Tuning a minibinder against a LytR/AlgR response regulator

The starting design is a 93-residue minibinder that lays its third and fourth helices against a LytR/AlgR family response regulator from Paenibacillaceae. All the structures and binding effects described here are computed, and none is measured.

The target, possibly one domain of the full protein: MRFPVTRDPGNFSEVIDLDLRDVDYIETHPSGYVVFHVKDEVYYPVIPKLSVLEMHLEELGFLRLDRTNLSNIGKIRHFDEERSLVFFSDNATKSSKFSTVSSRMKKILRDRLAGKK

The starting binder: MEKLSKEEIEKLEKELKEVLKEMKEEGQFSKEEKEFLLELLKKYKDPEDGALEFYFASVKSGKISYKHIVRLFIVLFKLFKQISKEEVIKLIE

Predicted structure:
Amino acid sequence: MRFPVTRDPGNFSEVIDLDLRDVDYIETHPSGYVVFHVKDEVYYPVIPKLSVLEMHLEELGFLRLDRTNLSNIGKIRHFDEERSLVFFSDNATKSSKFSTVSSRMKKILRDRLAGKK
Amino acid sequence: MEKLSKEEIEKLEKELKEVLKEMKEEGQFSKEEKEFLLELLKKYKDPEDGALEFYFASVKSGKISYKHIVRLFIVLFKLFKQISKEEVIKLIE
């Protein structure tokens, strides 16, 4: 699923064609700030509007694990249940990117990662 | 909240008309597609949601080249920050 993004918010002089399936997680804020995380890179959607976009992301296998993130379940490499964090790399360090998991979503995520549903 | 000058807004309006004209000349903006875009922009209180829905429908259908979809999407977004939804709809009609 192709989507137009930029390296800097509101900079339409360099629009990049991003495959949403490559996104690890999306950082979201009530103010409308939206950041796409792909490995060590960040991208900004040209329209930072989540309503319709979130429906399409859920079809691609994203799940809202906490108030501030939509996480690509197929990209999760490790779930640290004690810290309520998910990581998207095999060699997670203190500087590795992560998304948070609300207490309500822990069981749901565990079941999703265990396999069939 | 940054407002553009009158000249900058007029340039965006001309760009919208230009991209729609190019799409139509290439057979990529039929009466049906135009009516669909207008319906989506009117459906939502925030027309940016309508533009997003049109974007995804167009990418899925493949009836409009990606270059044109992106160009249209960006110009609509910029215009919605500057002029009313009704004024944008008038430019498309």
């Amino acid at each position: 699923m192709r989507f137009p993004v930029t390296r800097d918010p509101g900079n339409f002089s360099e629009v990049i064609d991003l495959d949403l399936r490559d996104v690890d997680y999306i950082e979201t804020h009530p103010s409308g700030y939206v950041v796409f995380h792909v490995k060590d890179e960040v991208y900004y959607p040209v329209i930072p509007k989540l309503s319709v976009l979130e429906m399409h992301l859920e079809e691609l296998g994203f799940l809202r694990l906490d108030r501030t993130n939509l996480s690509n379940i197929g990209k999760i490499r490790h779930f640290d249940e004690e810290r309520s964090l998910v990581f998207f790399s095999d060699n997670a360090t203190k500087s590795s990117k992560f998304s948070t998991v609300s207490s309500r979503m822990k069981k749901i995520l565990r079941d999703r990662l265990a396999g069939k549903k | 909240m940054e407002k553009l000058s009158k000249e900058e807004i007029e340039k965006l309006e001309k760009e919208l008309k230009e991209v729609l004209k190019e799409m139509k000349e290439e057979g990529q903006f039929s009466k049906e597609e135009k009516e669909f875009l207008l319906e989506l922009l009117k459906k939502y209180k925030d027309p940016e949601d309508g533009a997003l829905e049109f974007y995804f429908a167009s990418v899925k259908s493949g009836k409009i080249s990606y270059k044109h979809i992106v160009r249209l999407f960006i110009v609509l977004f910029k215009l919605f920050k500057q002029i009313s939804k009704e004024e944008v709809i008038k430019l498309i009609e």

On helix 3, the binder's L52, Y55 and F56 gather around target F3. On helix 4, Y66 hydrogen-bonds to target D17, while V70, F73, I74 and F77 cover a nonpolar stretch that includes target P4, F12, V15 and I47. The binder's D46 and D49 both form salt bridges with target K49. This design is the current lead until a mutant beats it, and every mutant is built on the lead of the moment.

Say we engineer Y to N at position 55 into the binder. Gain, loss, or no real change in binding? A predicted loss. The tyrosine on helix 3 hydrogen-bonds to the backbone of target R2 and rests against target F3 and P4. Asparagine loses that bond here and only grazes the other two. Binder V70 picks up target V15, but D46 stops packing against target K49.

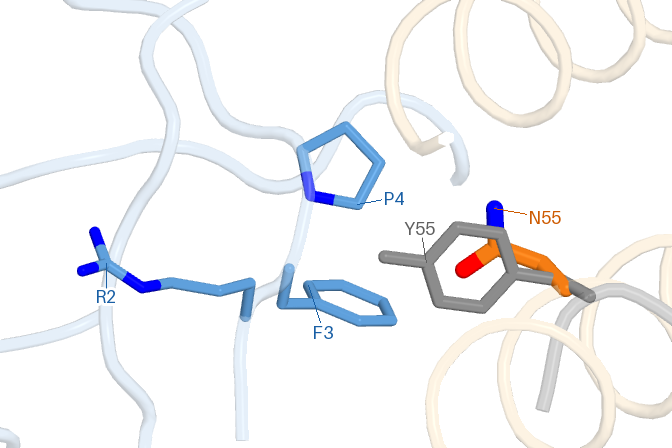
Y to N at position 55, with the old side chain in gray, the new one in orange, and target R2, F3 and P4 in blue. Throughout, dashed lines are the polar contacts of just the one model drawn; some don't hold up in repeat predictions, and the text doesn't count them.

Does D to Q at position 46, with F to W at position 73, improve complementarity with the target? No, predicted binding worsens sharply. In the lead, D46 reaches from a loop to target K49, and F73 sits among target F3, P4, V46 and I47. The mutant has no reliable placement on the target. Either the lost charge or the larger ring could be responsible.

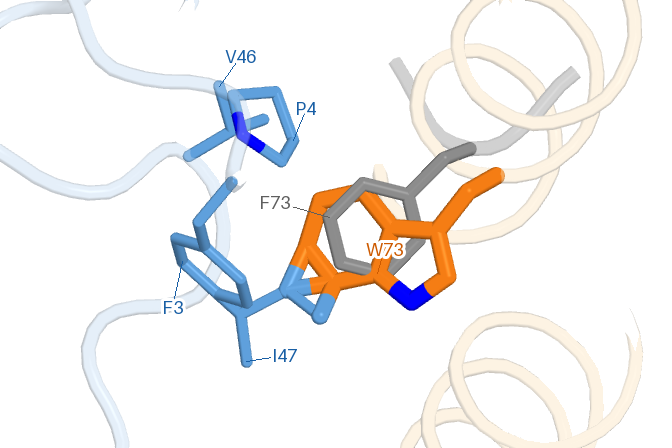
F to W at position 73, beside target F3, P4, V46 and I47.

What happens to binding if we go with F to I at position 56, Y to E at position 66 and F to I at position 77? It is predicted to get much weaker, with no dependable bound structure. The mutant gives up one ring against target M1, F3, L53 and H56 and another against target F12, I47 and P48. It also puts an acid where tyrosine meets the acidic target D17. Any of these could hurt.

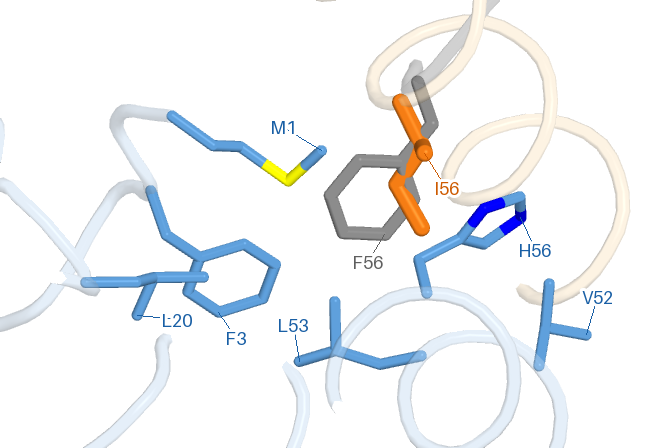
F to I at position 56, with target M1, F3, L53 and H56 among the surrounding residues.

Say we put in F to S at position 56, Y to W at position 66 and F to V at position 73. Gain, loss, or no real change? A large computed loss, and the docking becomes uncertain. Two phenylalanines that touch target F3 shrink, and the tyrosine that bonds to target D17 is replaced. Lost nonpolar coverage is a plausible cause, though the three effects cannot be separated.

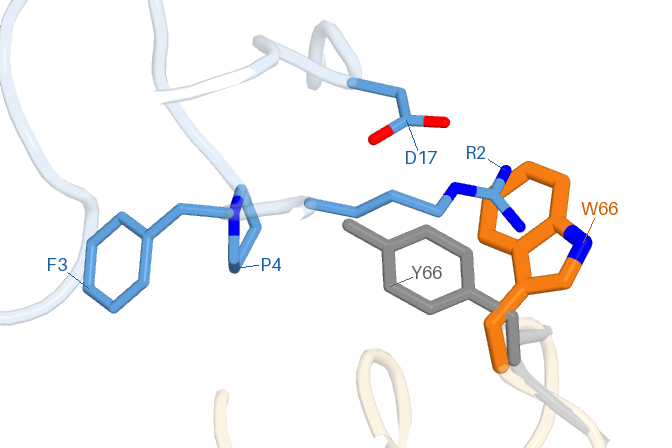
Y to W at position 66, with the mutant laid onto the earlier design's pose near target R2, F3, P4 and D17.

Does I to R at position 69 improve the fit? No, modelled binding is far worse, and the binder finds no convincing seat. I69, on helix 4, has no steady contact with the target, so contacts do not explain this. A charged side chain may disturb the binder's own packing.

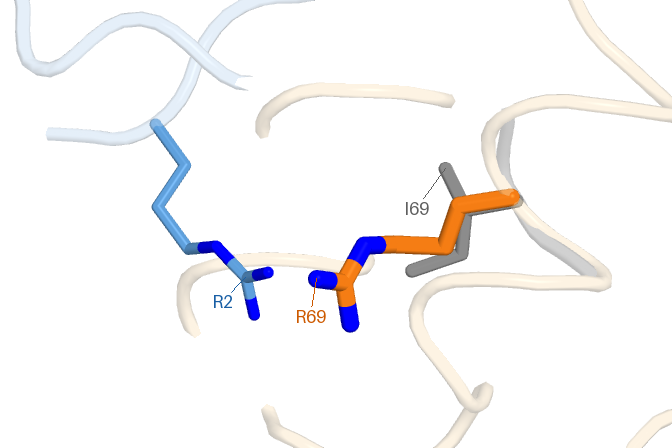
I to R at position 69, overlaid on the earlier design's pose near target R2.

What happens if we go with V to Y at position 70? Binding is expected to weaken. The valine on helix 4 rests against target P4, and the tyrosine mutant cannot be placed with confidence. The space probably suits a compact side chain better than a long aromatic one.

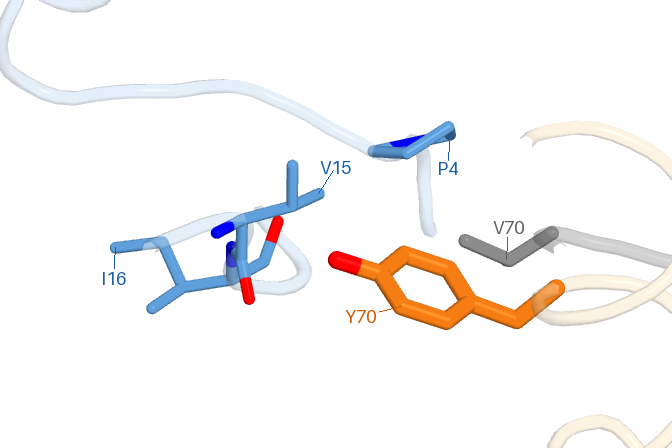
V to Y at position 70, near target P4, V15 and I16.

Suppose we make Y to V at position 55. Gain, loss, or little change? A large predicted loss, leaving the bound arrangement unresolved. Valine has no side-chain group that can bond to the backbone of target R2, and it has less reach toward target F3 and P4. The missing polar group may be why it fares worse than asparagine.

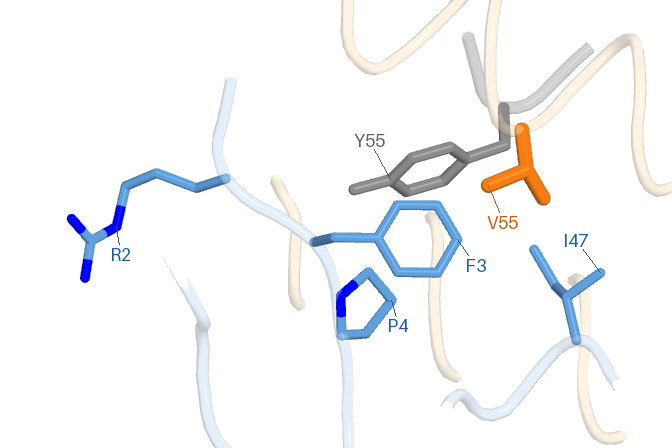
Y to V at position 55, with target R2, F3, P4 and I47.

Does I to W at position 74 improve complementarity? No, computed binding worsens. Isoleucine on helix 4 touches target F12 and V15, whereas tryptophan keeps F12 and trades V15 for V46. Binder F77 also loses target F12, and D46 and D49 stop packing against target K49. The bulky ring seems to shift the fit well beyond its own site.

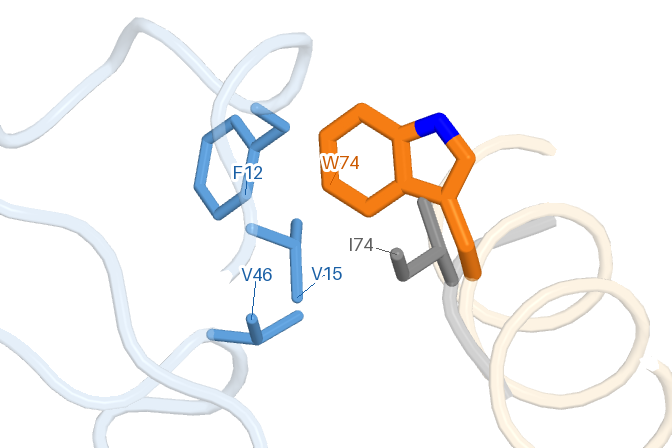
I to W at position 74, beside target F12, V15 and V46.

What happens with Y to W at position 44, L to W at position 52 and F to T at position 77? Predicted binding gets weaker. The loop residue at 44 loses its faint touch on target V52. W52 keeps target F3, I47 and V52 but drops K49, and T77 only brushes target I47, where phenylalanine also covers F12 and P48. Binder D49 loses its hydrogen bond to target S51 too. The interface thins in several places, with no single substitution clearly to blame.

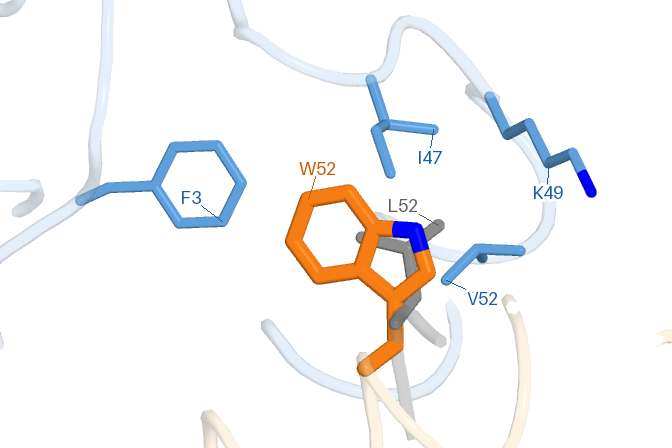
L to W at position 52, among target F3, I47, K49 and V52.

Say we engineer in A to L at position 51. Gain, loss, or no real change? A predicted gain. Alanine on helix 3 makes no lasting contact, while leucine reaches target I47, and binder F56 adds a contact with target L20. The longer side chain likely fills unused space beside a nonpolar patch. This mutant becomes the current lead, carrying L51 forward.

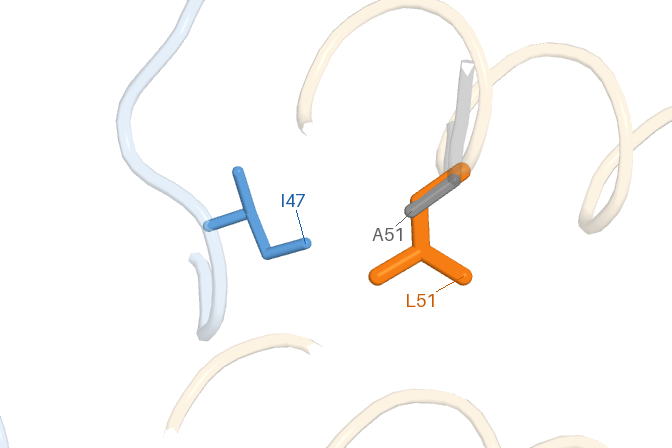
A to L at position 51, next to target I47.

Does Y to D at position 66 make a better match to the target? No, modelled binding worsens greatly. Tyrosine lies against target R2 and D17 and hydrogen-bonds to the latter. Aspartate gives up those contacts and sets a negative charge close to D17, so repulsion is a likely contributor.

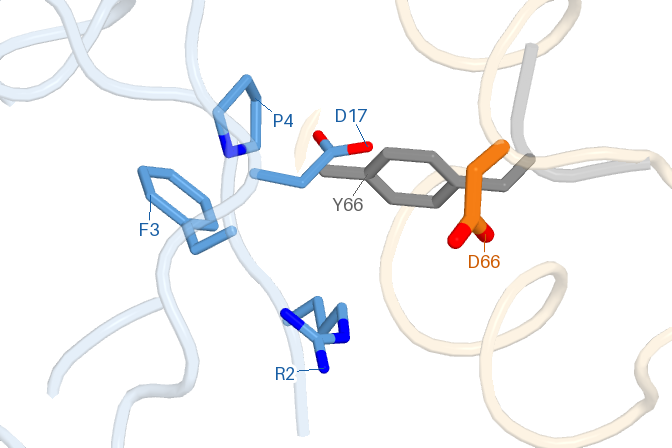
Y to D at position 66, with target R2, F3, P4 and D17.

What happens if we go with Y to N at position 55 and Y to R at position 66? Binding is predicted to improve. R66 stays against target R2 and D17 and replaces the hydrogen bond with a salt bridge to D17. N55 loses the ring's packing but this time holds the bond to the R2 backbone. Binder V59 gains target R2, and V70 gains target V15 and D17. Since N55 alone is unfavorable in the starting design, its value appears to depend on its neighbors. Both substitutions join the current lead.

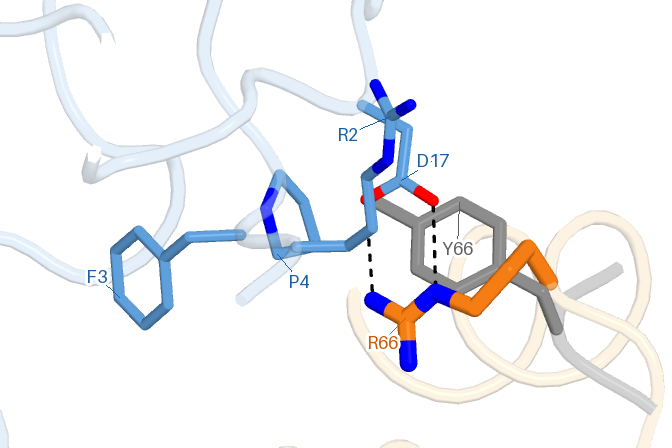
Y to R at position 66, with target R2, F3, P4 and D17.

Say we swap K to R at both position 60 and position 78. Gain, loss, or no real change? No real change in computed binding. On helix 3, R60 turns glancing contacts into a hydrogen bond with target H56 and a salt bridge with target E59. On helix 4, R78 touches target F12 as lysine does. The new polar bonds may only repay the cost of displacing water. Neither substitution is kept from this mutant.

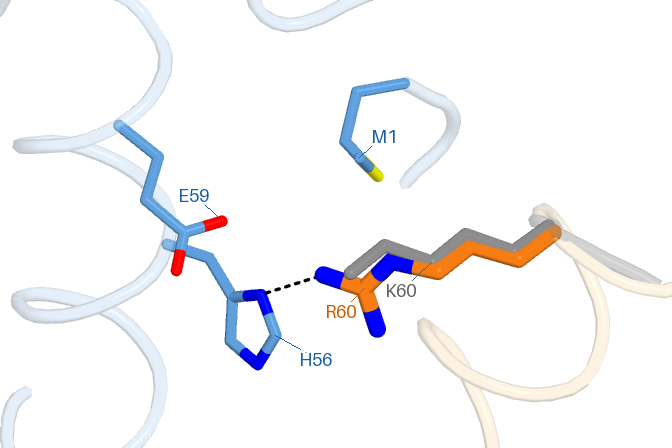
K to R at position 60, near target M1, H56 and E59.

Does combining L to V at position 52, K to R at position 60 and F to L at position 73 improve complementarity? Yes, predicted binding improves. Binder V52 keeps target F3, I47 and V52 and exchanges K49 for L53. R60 pairs with target E59, and L73 retains target P4 and I47, the same partners F73 has in the lead. Binder N55 gains target F3 as R66 leaves target R2. The smaller side chains may let the helices settle more snugly, but no substitution is tested alone. All three enter the current lead.

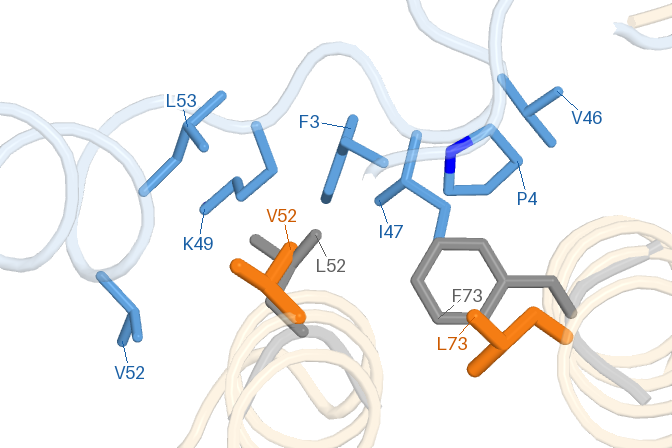
L to V at position 52 and F to L at position 73, with target residues including F3, P4, I47, V52 and L53.

What happens with L to F at position 41, N to F at position 55 and I to Q at position 74? Expected binding gets much weaker. Position 41, on helix 2, has no steady target contact either way. F55 covers target F3 and P4 but cannot bond to the R2 backbone. Q74 leaves target F12 and V15 for V46 and a hydrogen bond to N11. The salt bridge from binder D49 to target K49 also goes, and the new contacts apparently fail to cover the losses.

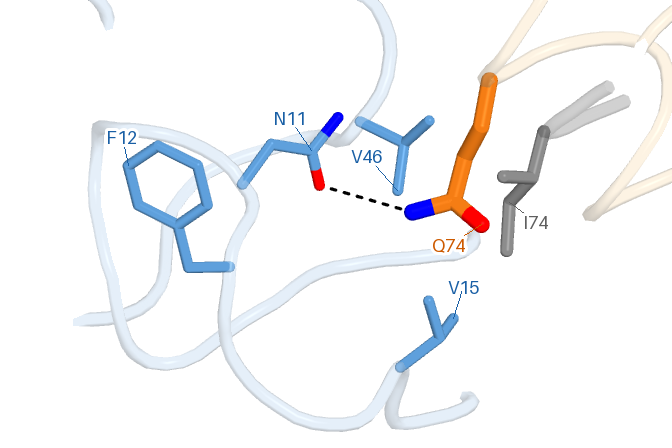
I to Q at position 74, beside target N11, F12, V15 and V46.

Say we introduce D to P at position 46, E to D at position 53 and I to V at position 74. Gain, loss, or no real change? A large modelled loss. D53, on helix 3, gains a hydrogen bond to target H56, and V74 adds target V46 to F12 and V15. However, although P46 still touches target K49, that lysine loses its salt bridges to both D46 and D49, along with its contact with binder E48. The breakup of this acidic cluster is a plausible cause, though the substitutions come as a set.

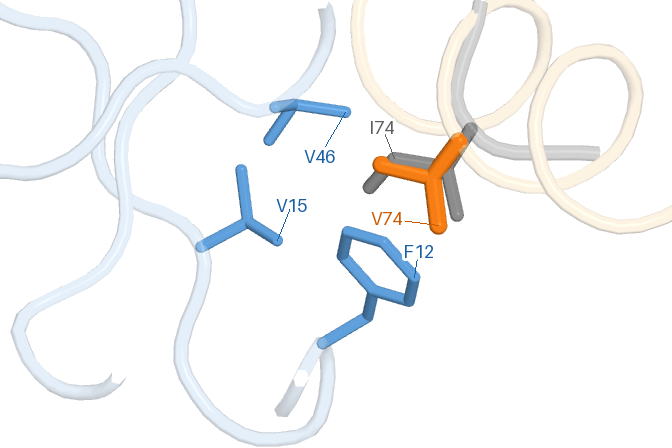
I to V at position 74, beside target F12, V15 and V46.

Does L to Y at position 73 improve the fit? No, predicted binding is far worse, and no trustworthy complex emerges. Leucine sits against target P4 and I47. Phenylalanine is tolerated here in earlier leads, so the trouble may be tyrosine's hydroxyl, which adds length and polarity in a greasy spot.

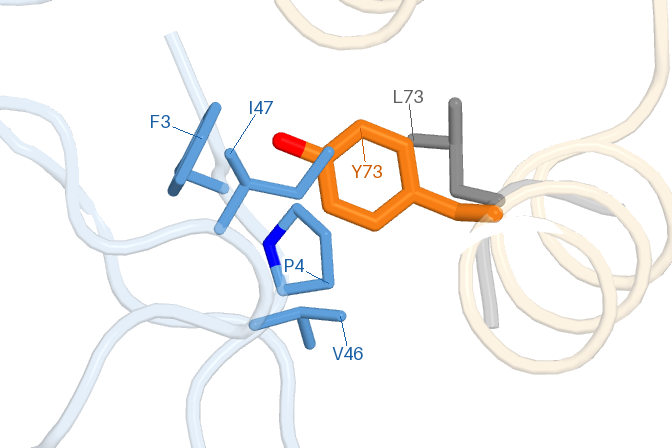
L to Y at position 73, among target F3, P4, V46 and I47.

What happens if we go with N to F at position 55 and V to M at position 59? Computed binding drops steeply. F55 lies against target R2, F3 and P4 but lacks the backbone hydrogen bond. A turn further along helix 3, M59 loses valine's hold on target M1 and R2. Binder D49, V52 and I74 each lose a contact as well, suggesting that the bulkier pair unsettles the wider interface.

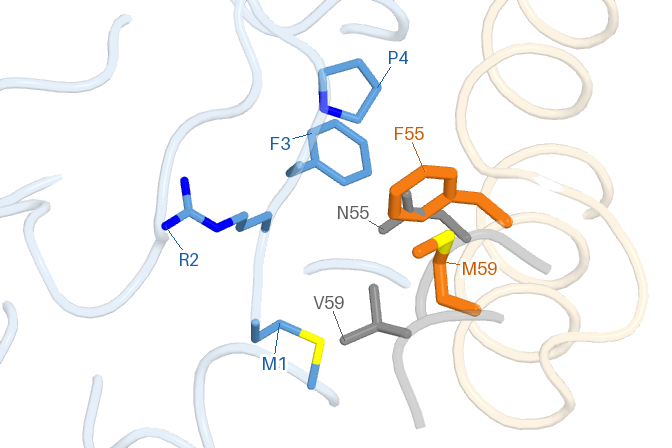
N to F at position 55 and V to M at position 59, with target M1, R2, F3 and P4.

Say we engineer in V to I at position 52 and R to Y at position 66. Gain, loss, or no real change? A predicted loss. I52 keeps valine's partners and adds target K49. Y66 touches target R2 and D17 and bonds to the F3 backbone, but gives up the salt bridge to D17. Binder V59 and I74 also lose target M1 and V15, respectively. The missing charge pair may matter, although its effect is not isolated.

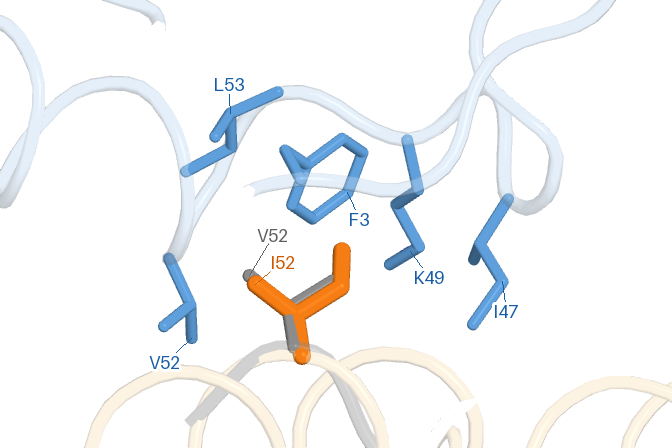
V to I at position 52, among target F3, I47, K49, V52 and L53.

The best design overall is therefore the lead carrying L51, V52, N55, R60, R66 and L73. It is predicted to bind far better than the start, and its interface is modelled with confidence.

Its sequence: MEKLSKEEIEKLEKELKEVLKEMKEEGQFSKEEKEFLLELLKKYKDPEDGLVEFNFASVRSGKISRKHIVRLLIVLFKLFKQISKEEVIKLIE

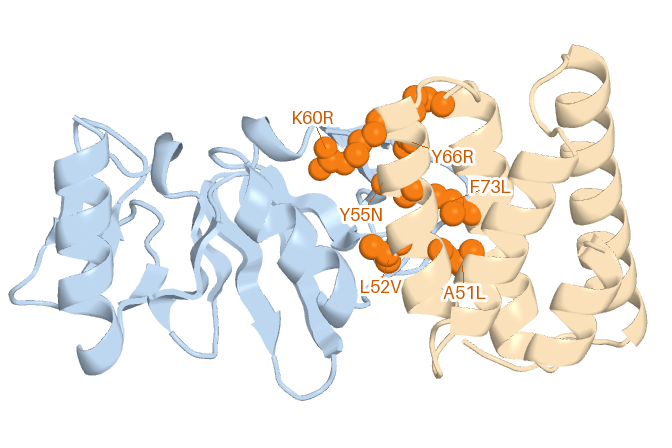
The whole final complex, with the target in pale blue, the binder in pale orange and the side chains that differ from the start as orange spheres.

The predictions favor a closely fitted nonpolar center over target F3, P4 and I47. On the binder, that means leucine at 51 to reach I47, and modest aliphatic side chains at 52, 70 and 73. Around these, the best design keeps V59 against target M1 and R2, I74 against target F12 and V15, and the rings of F56 and F77, which are replaced only in unfavorable combinations.

They also favor matched charges at the edges: acids at binder positions 46 and 49 for target K49, and arginine at 66 for target D17. Binder R60 pairs with target E59, though it shows no clear benefit of its own. Position 55 does best with a side chain that hydrogen-bonds to the backbone of target R2, as it does in every lead.

What the predictions disfavor is an acid at 66, arginine at 69, a purely nonpolar residue at 55, and tyrosine or tryptophan where tried at 70, 73 and 74. On this surface, extra bulk seems to help only where there is a gap to fill.